# Designing a nanobody against EutK

EutK is a shell protein of a bacterial microcompartment in Escherichia coli, and its BMC domain was the target here. The site was a face of beta strands bordered by helices and loops.

Target sequence: ALGLLEVDGMVAAIDAADAMLKAANVRLLSHEVLDPGRLTLVVEGDLAACRAALDAGCAAAMRTGRVISRKEIGRPDDDTQWLVT

Starting nanobody: QLQLVESGGGLVQAGGSLRLSCTASGRAHIMGWFRQGPGKEREFVASILWVVGYTYYADSVKGRFTISRDNAKNTLYLQMNSLKSEDTAVYYCAKEDEDSTSIYADDPADYGVWGKGTRVTVSS

The two are predicted to dock like this:
């Protein structure tokens, strides 16, 4: 699964990335600065890890900036581990 | 408001190739191609995560179709090779539903903006 977080505010985006990596077993795949002060963060992990990372990232980003969007992205055939609890 | 405009459809012989294009007027996080054949429901073909370029394919098209994007032109592509008669359909470009926070890449219900479609006919 993938977690995607788009943040307005560079300090907020940095804080969000740090919080996401500390909160869950995910890895940061990429970030992209599309506009001044806006960053899209993409993390990869199992679905539960992505959800936990997004929760932490949103909370961190909202202290100093704004969360533009939050998405969890996956396919059933890519996520047979989503069916294992 | 985001608009999606498809092009590139047409008539092609089996075994042939065709390239579809979809121009978007705004930002997307995931875009995809879906198709609807005669008398069938709309089915997933392929999707791409815009920022990192990760791709997802229906099993029926893996190895034959390639989805790609051009960030600078805000354009989505579908290269279709080794076409078969069962590929005959109207092909739709789609973008994720902005209000959804959980998206399955292959679920049309998770897409909120759709093009009008471009027809592909594969003759034998």
């Amino acid at each position: 699964a993938l977690g995607l977080l788009e943040v307005d505010g560079m300090v907020a985006a940095i804080d969000a990335a740090d919080a996401m990596l500390k909160a869950a077993n995910v890895r940061l795949l990429s970030h992209e600065v599309l506009d001044p002060g806006r960053l899209t963060l993409v993390v990869e992990g199992d679905l539960a890890a992505c959800r936990a990372a997004l929760d932490a990232g949103c909370a961190a980003a909202m202290r100093t900036g704004r969360v533009i969007s939050r998405k969890e992205i996956g396919r059933p055939d890519d996520d047979t581990q989503w069916l294992v609890t | 408001q985001l608009q999606l405009v498809e092009s590139g459809g047409g008539l092609v012989q089996a075994g042939g190739s065709l390239r579809l294009s979809c121009t978007a007027s705004g930002r997307a996080h995931i875009m995809g191609w879906f198709r609807q054949g005669p008398g069938k429901e709309r089915e997933f073909v392929a999707s791409i995560l815009w920022v990192v370029g990760y791709t997802y394919y229906a099993d029926s098209v893996k190895g034959r179709f390639t989805i790609s994007r051009d960030n600078a032109k805000n354009t989505l592509y579908l290269q279709m090779n080794s076409l078969k008669s069962e590929d005959t359909a109207v092909y739709y470009c789609a973008k994720e539903d902005e209000d959804s926070t959980s998206i399955y890449a292959d679920d049309p219900a998770d897409y909120g903006v759709w093009g009008k479609g471009t027809r592909v006919t594969v003759s034998s």

All structures and binding effects were computed rather than measured. Numbering runs sequentially along each chain, not by an antibody scheme. Every mutation was in the binder, and each mutant was built from and compared with the best design so far.

1. S102K/I103L changed two neighbours in the long CDR3 loop of the starting design, which had no reliable pose to read contacts from. The mutant was predicted to grip the target more loosely. Its placement was also uncertain, so contacts could not explain the decline.

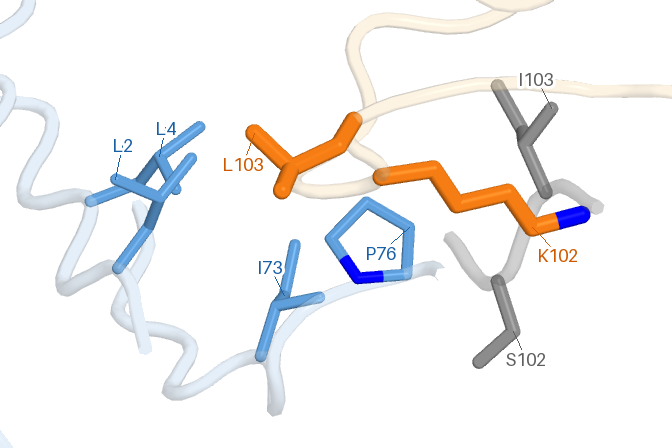
S102K/I103L near target L2, L4, I73 and P76, with the old binder laid onto the new pose, old side chains gray, new ones orange and target residues blue. Dashes in these pictures mark polar contacts in a single prediction; the text goes by what most predictions agree on, which may be fewer bonds.

2. V51I/E98D/S102K again altered residues with no established contacts. The change was modelled as affinity-neutral. No convincing pose emerged, and the starting design stayed.

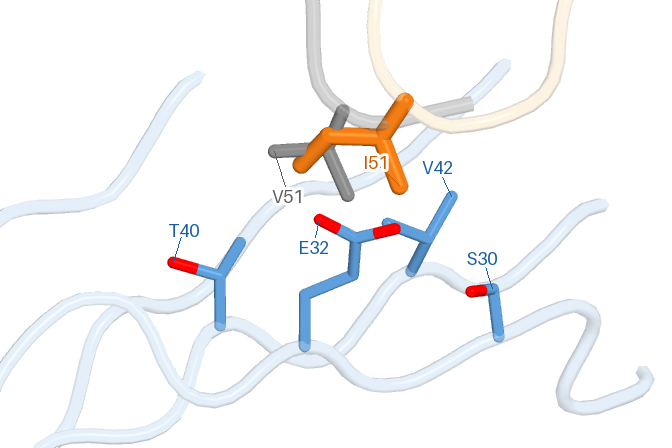
V51I beside target S30, E32, T40 and V42.

3. V52I/S102H/A105V enlarged three side chains of that unplaced binder. Predicted affinity moved upward, and all three were carried forward. I52 packed against target S30 and V42, H102 hydrogen-bonded to target E72, and V105 touched target R75 while pairing its backbone with target G74. Nonpolar packing and hydrogen bonds probably settled the pose together, though no single mutation could be credited.

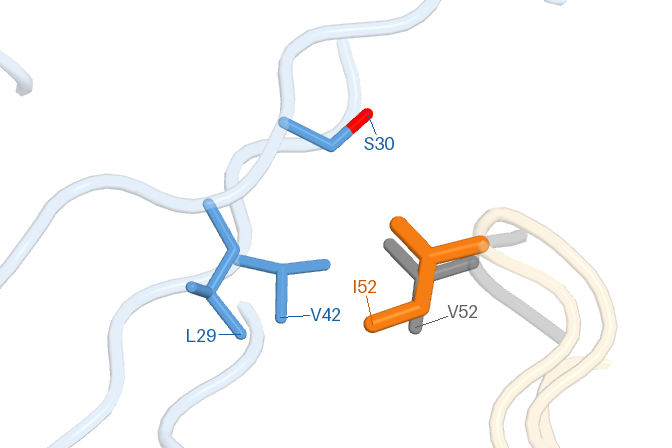
V52I with target L29, S30 and V42.

4. In R27L/G53W/Y104H, binder R27 had formed salt bridges with target E6 and D35, G53 had no steady partner, and Y104 touched target G74. The computed outcome was a wash. L27 rested against target L34 and D35, H104 met target Q81, and W53 found no lasting contact. The salt bridges may have been worth little because the arginine also sat near positive target R38.

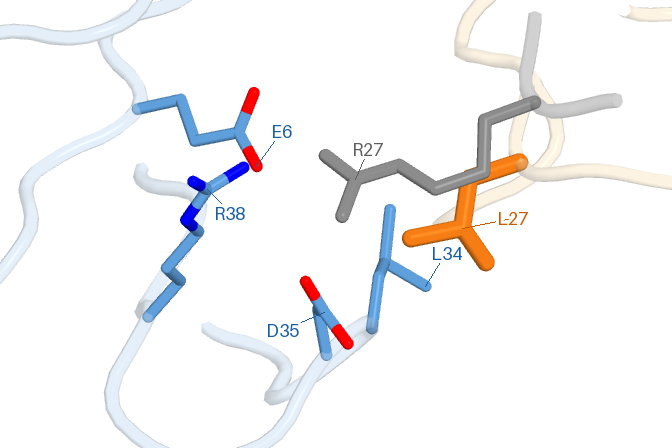
R27L among target E6, L34, D35 and R38.

5. I103S/Y104L replaced I103, whose backbone paired with target E72 and G74, and Y104, which lay against that glycine. Predicted affinity did not depart from the best design so far. Those contacts survived, and S103 hydrogen-bonded to target K71, while binder H102 lost target E72. Backbone pairing apparently did not require isoleucine.

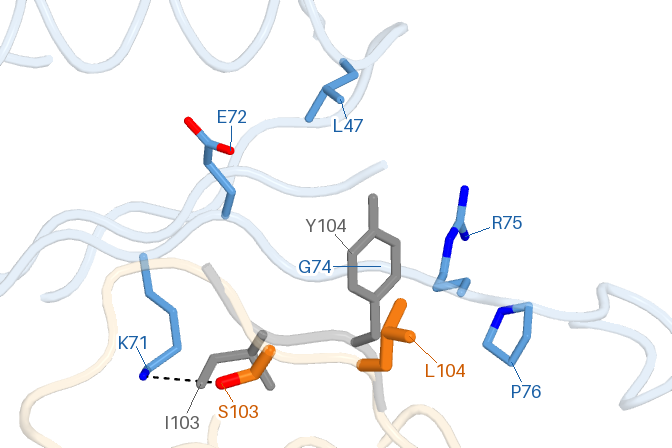
I103S/Y104L near target K71, E72, G74 and R75.

6. I103Y/V105Y/D106V changed residues lying along target E72, G74, R75 and P76. Modelled association was on par with the best design so far. The pose shifted: Y103 hydrogen-bonded to target K71, and Y105 covered target I73 through P76. Position 105 lost its backbone bond and V106 had no steady partner, perhaps cancelling the added packing.

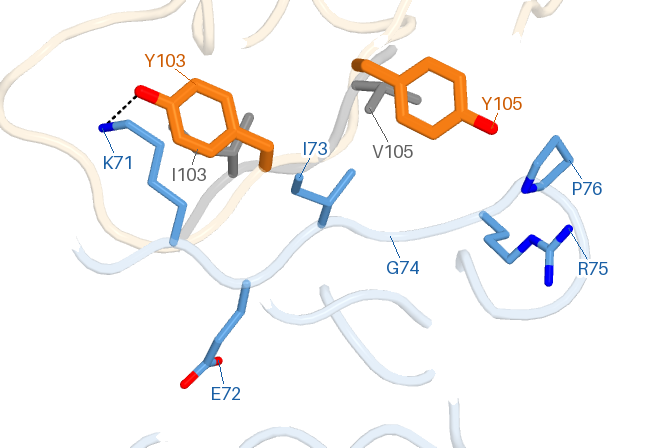
I103Y/V105Y along target K71 through P76.

7. E96Y/V105I altered E96, which leaned on target K71, and V105, which held target G74 and R75. The binder was predicted to grip far more loosely, and it no longer had a dependable pose. Losing an acid beside the lysine, or crowding the interface, might have been responsible.

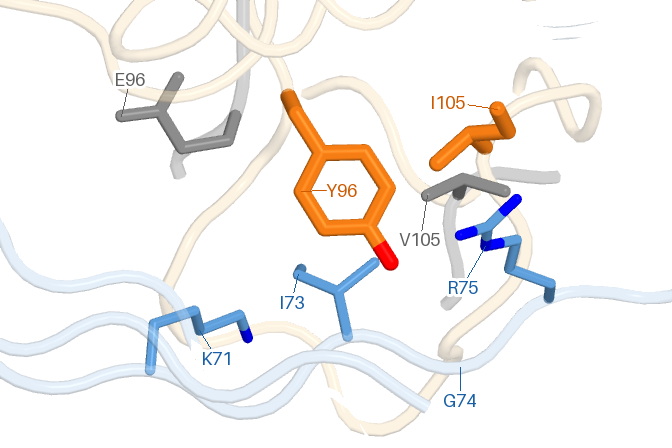
E96Y/V105I with target K71, I73, G74 and R75.

8. V51H/H102L replaced a valine touching target E32 and T40 and the histidine bonded to target E72. The pair was computed to be affinity-neutral. H51 hydrogen-bonded to target E32, and L102 packed against target L47 and E72. A polar contact gained in one place plausibly balanced one lost in another.

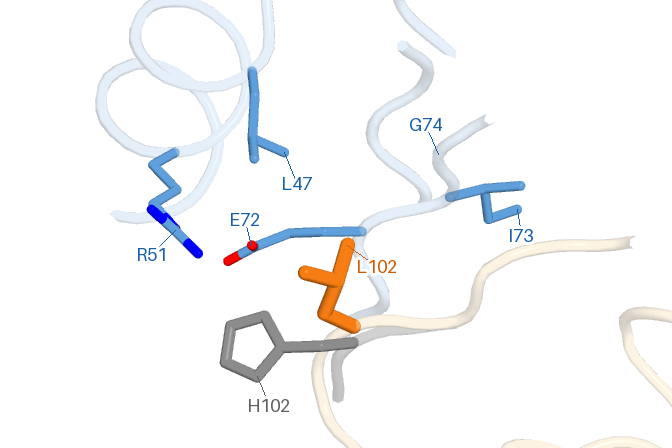
H102L near target L47, R51 and E72.

9. G53D/I103S changed a glycine without steady contacts and the isoleucine paired with target E72 and G74. Expected affinity moved downward, and the pose became uncertain. Because I103S had been tolerated in mutant 5, suspicion fell on the aspartate or the combination. Position 53 had accepted tryptophan, so charge seemed a likelier problem than size.

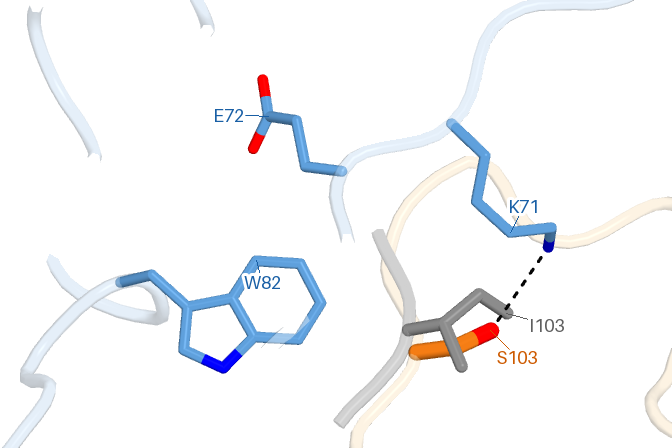
I103S with target K71, E72 and W82.

10. V51I/H102S revisited the valine on target E32 and T40 and the histidine on target E72. The predicted result was neither gain nor loss. I51 kept the same partners, and S102 still hydrogen-bonded to the glutamate, suggesting that the histidine ring was dispensable.

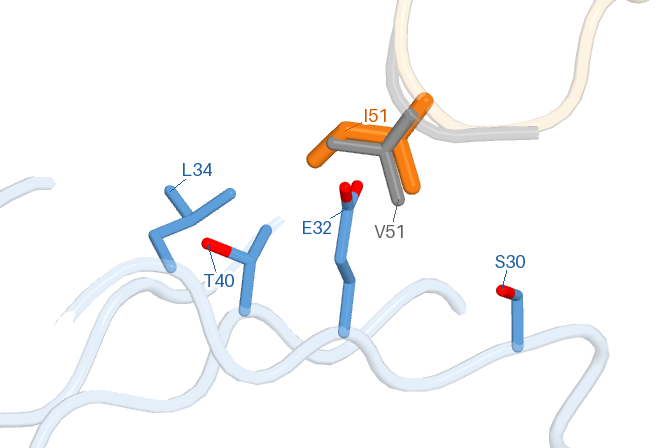
V51I beside target S30, E32, L34 and T40.

11. E98D/Y104N shortened E98, which had a backbone hydrogen bond with target K71, and replaced the tyrosine on target G74. Computed affinity improved, and both mutations were kept. D98 retained the bond, and N104 packed against target P76. Target R75 gained a salt bridge with binder D106 and a backbone hydrogen bond with binder Y57, so the benefit may have come through neighbours settling differently.

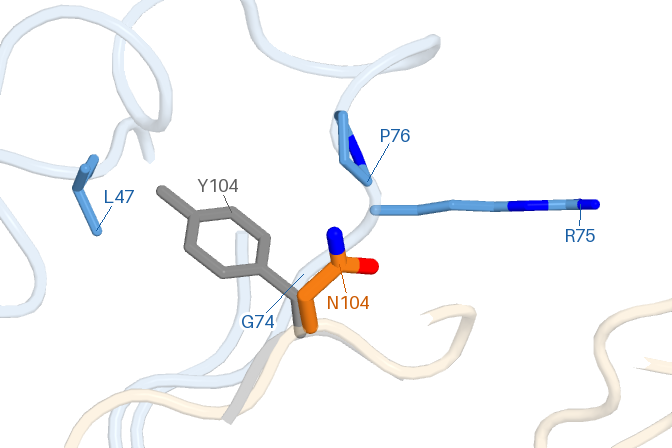
Y104N near target G74, R75 and P76.

12. R27E/N104H reversed a positive charge near target R38 and replaced the asparagine on target P76. Predicted association matched the best design so far. E27 formed a salt bridge with target R38 but approached acidic target E6 and D35, while H104 touched target G74. This mixed patch probably offered either charge both attraction and repulsion.

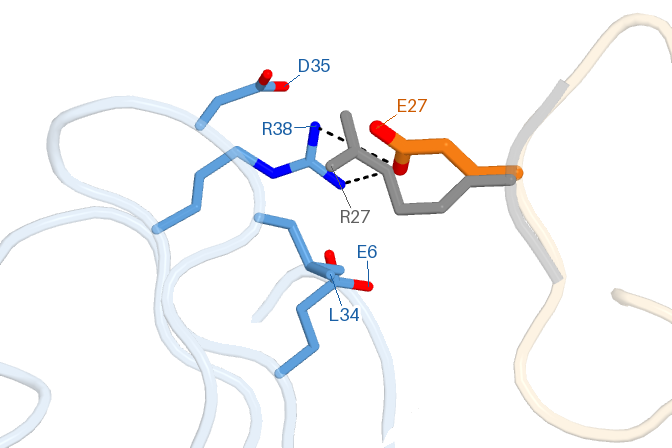
R27E among target E6, L34, D35 and R38.

13. I52V/D98E/D107N reverted the residues contacting target V42 and K71 and neutralized an aspartate with no steady partner. The modelled grip was about as tight as before. V52 touched target L29 and V42, E98 kept the backbone bond, and N107 remained free. Exact side-chain length at 52 and 98 seemed unimportant.

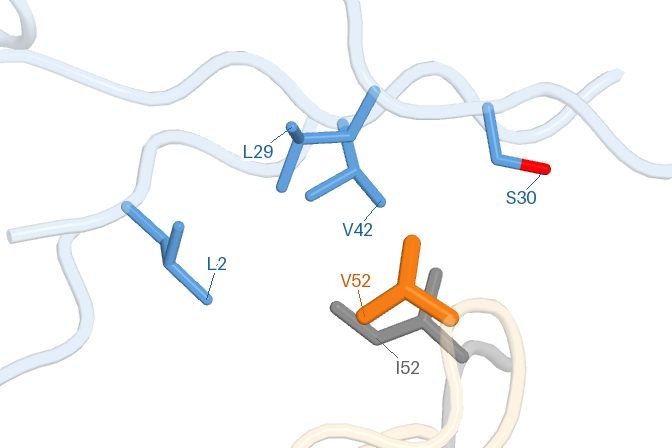
I52V with target L2, L29, S30 and V42.

14. D98Y/I103T changed two residues contacting target K71, through a backbone bond and packing respectively. The variant was predicted to be affinity-neutral. Y98 instead hydrogen-bonded to target E6 and touched target S69, possibly compensating for those contacts. T103 preserved the backbone pairing with target E72 and G74.

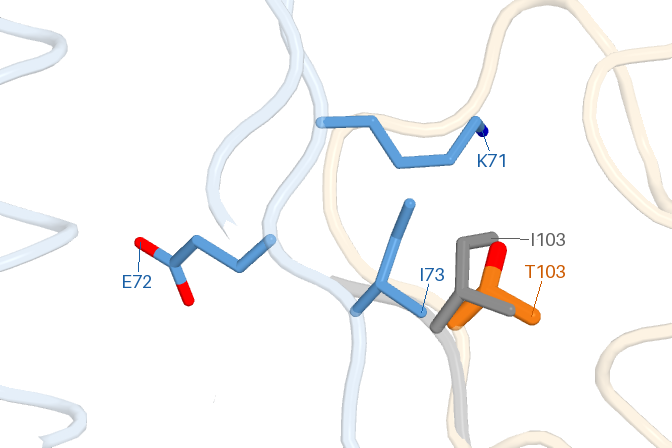
I103T along target K71, E72 and I73.

15. L49I/Y54R altered a leucine that only grazed target L2, L4 and I73, and a tyrosine resting on target L2 and L29. Predicted affinity rose, and both were carried forward. I49 packed against target L2, while R54 formed a salt bridge with target E44 despite nearby target R27. Snugger packing, the new charge pair or both likely helped.

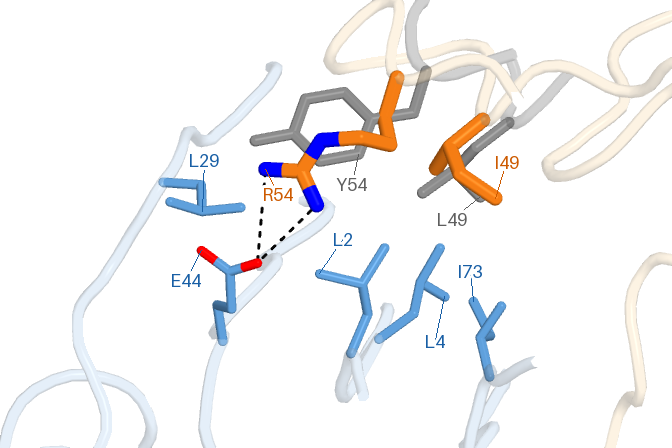
L49I/Y54R near target L2, L4, L29, E44 and I73.

16. S100W/H102V replaced S100, which had a backbone bond with target K71, and H102, which bonded to target E72 and touched target W82. The computed outcome was a loss. W100 kept its bond, while V102 only packed against the histidine's partners. Leucine had given up the same hydrogen bond harmlessly, so lost packing elsewhere, by V51 on target T40 and E96 on target K71, may have mattered more.

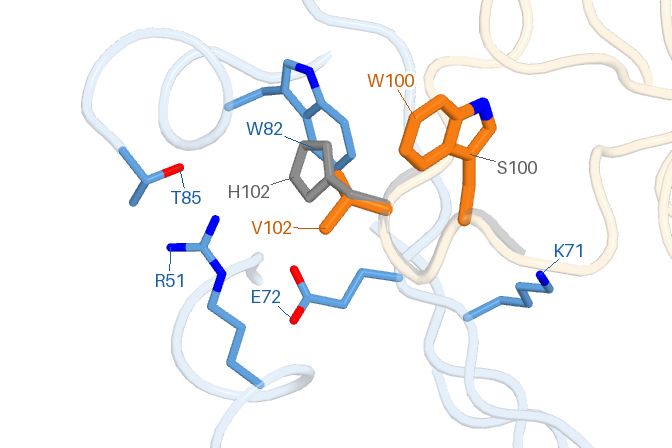
S100W/H102V with target K71, E72 and W82.

17. H29D/V51H/H102F changed H29, on target L4 and E6; V51, on target E32 and T40; and H102, on target E72 and W82. Predicted affinity declined. D29 formed a salt bridge with target K71, H51 bonded to target E32, and F102 packed broadly around target W82. However, binder D97 and D98 lost their backbone bonds with the lysine, and both original histidines' hydrogen bonds vanished, perhaps outweighing the additions.

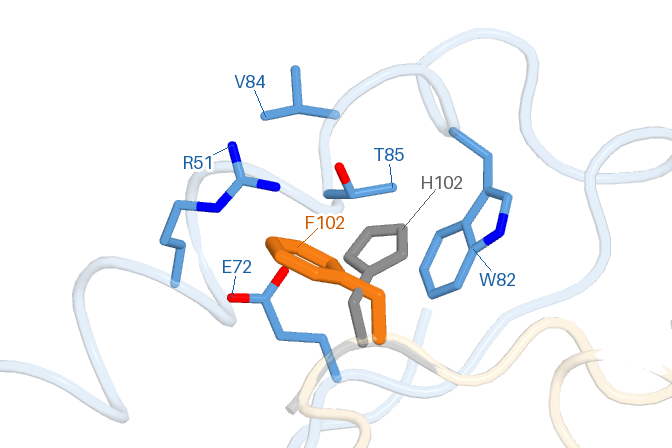
H102F among target R51, E72, W82, V84 and T85.

The best design overall was mutant 15, carrying L49I/V52I/Y54R/E98D/S102H/Y104N/A105V. It was predicted to bind far better than the start, with moderate confidence in its interface.

Final sequence: QLQLVESGGGLVQAGGSLRLSCTASGRAHIMGWFRQGPGKEREFVASIIWVIGRTYYADSVKGRFTISRDNAKNTLYLQMNSLKSEDTAVYYCAKEDDDSTHINVDDPADYGVWGKGTRVTVSS

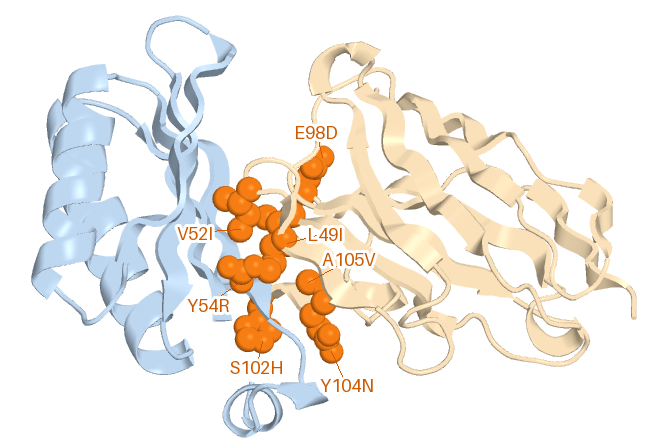
The final complex, with the target pale blue, the binder pale orange and side chains that differ from the start as orange spheres.

The predictions favored a binder whose residues 101, 103 and 105 paired backbones with target E72 and G74, while residues 96 to 100 gathered around target K71. Side chains at 98 and 103 could vary considerably. The favored loop had histidine at 102, though serine and leucine were tolerated, compact residues at 104 and 105, and an acid at 106 facing target R75. Across the sheet, the predictions favored branched nonpolar residues at binder 49, 51 and 52, against target L2, T40 and V42, and arginine at 54 opposite target E44.

Combinations to avoid included those placing tyrosine at binder 96, aspartate at 29 or 53, or tryptophan at 100, although none of these was tested alone. Extra aromatic packing or another salt bridge did not reliably improve predicted binding when existing contacts were lost in exchange.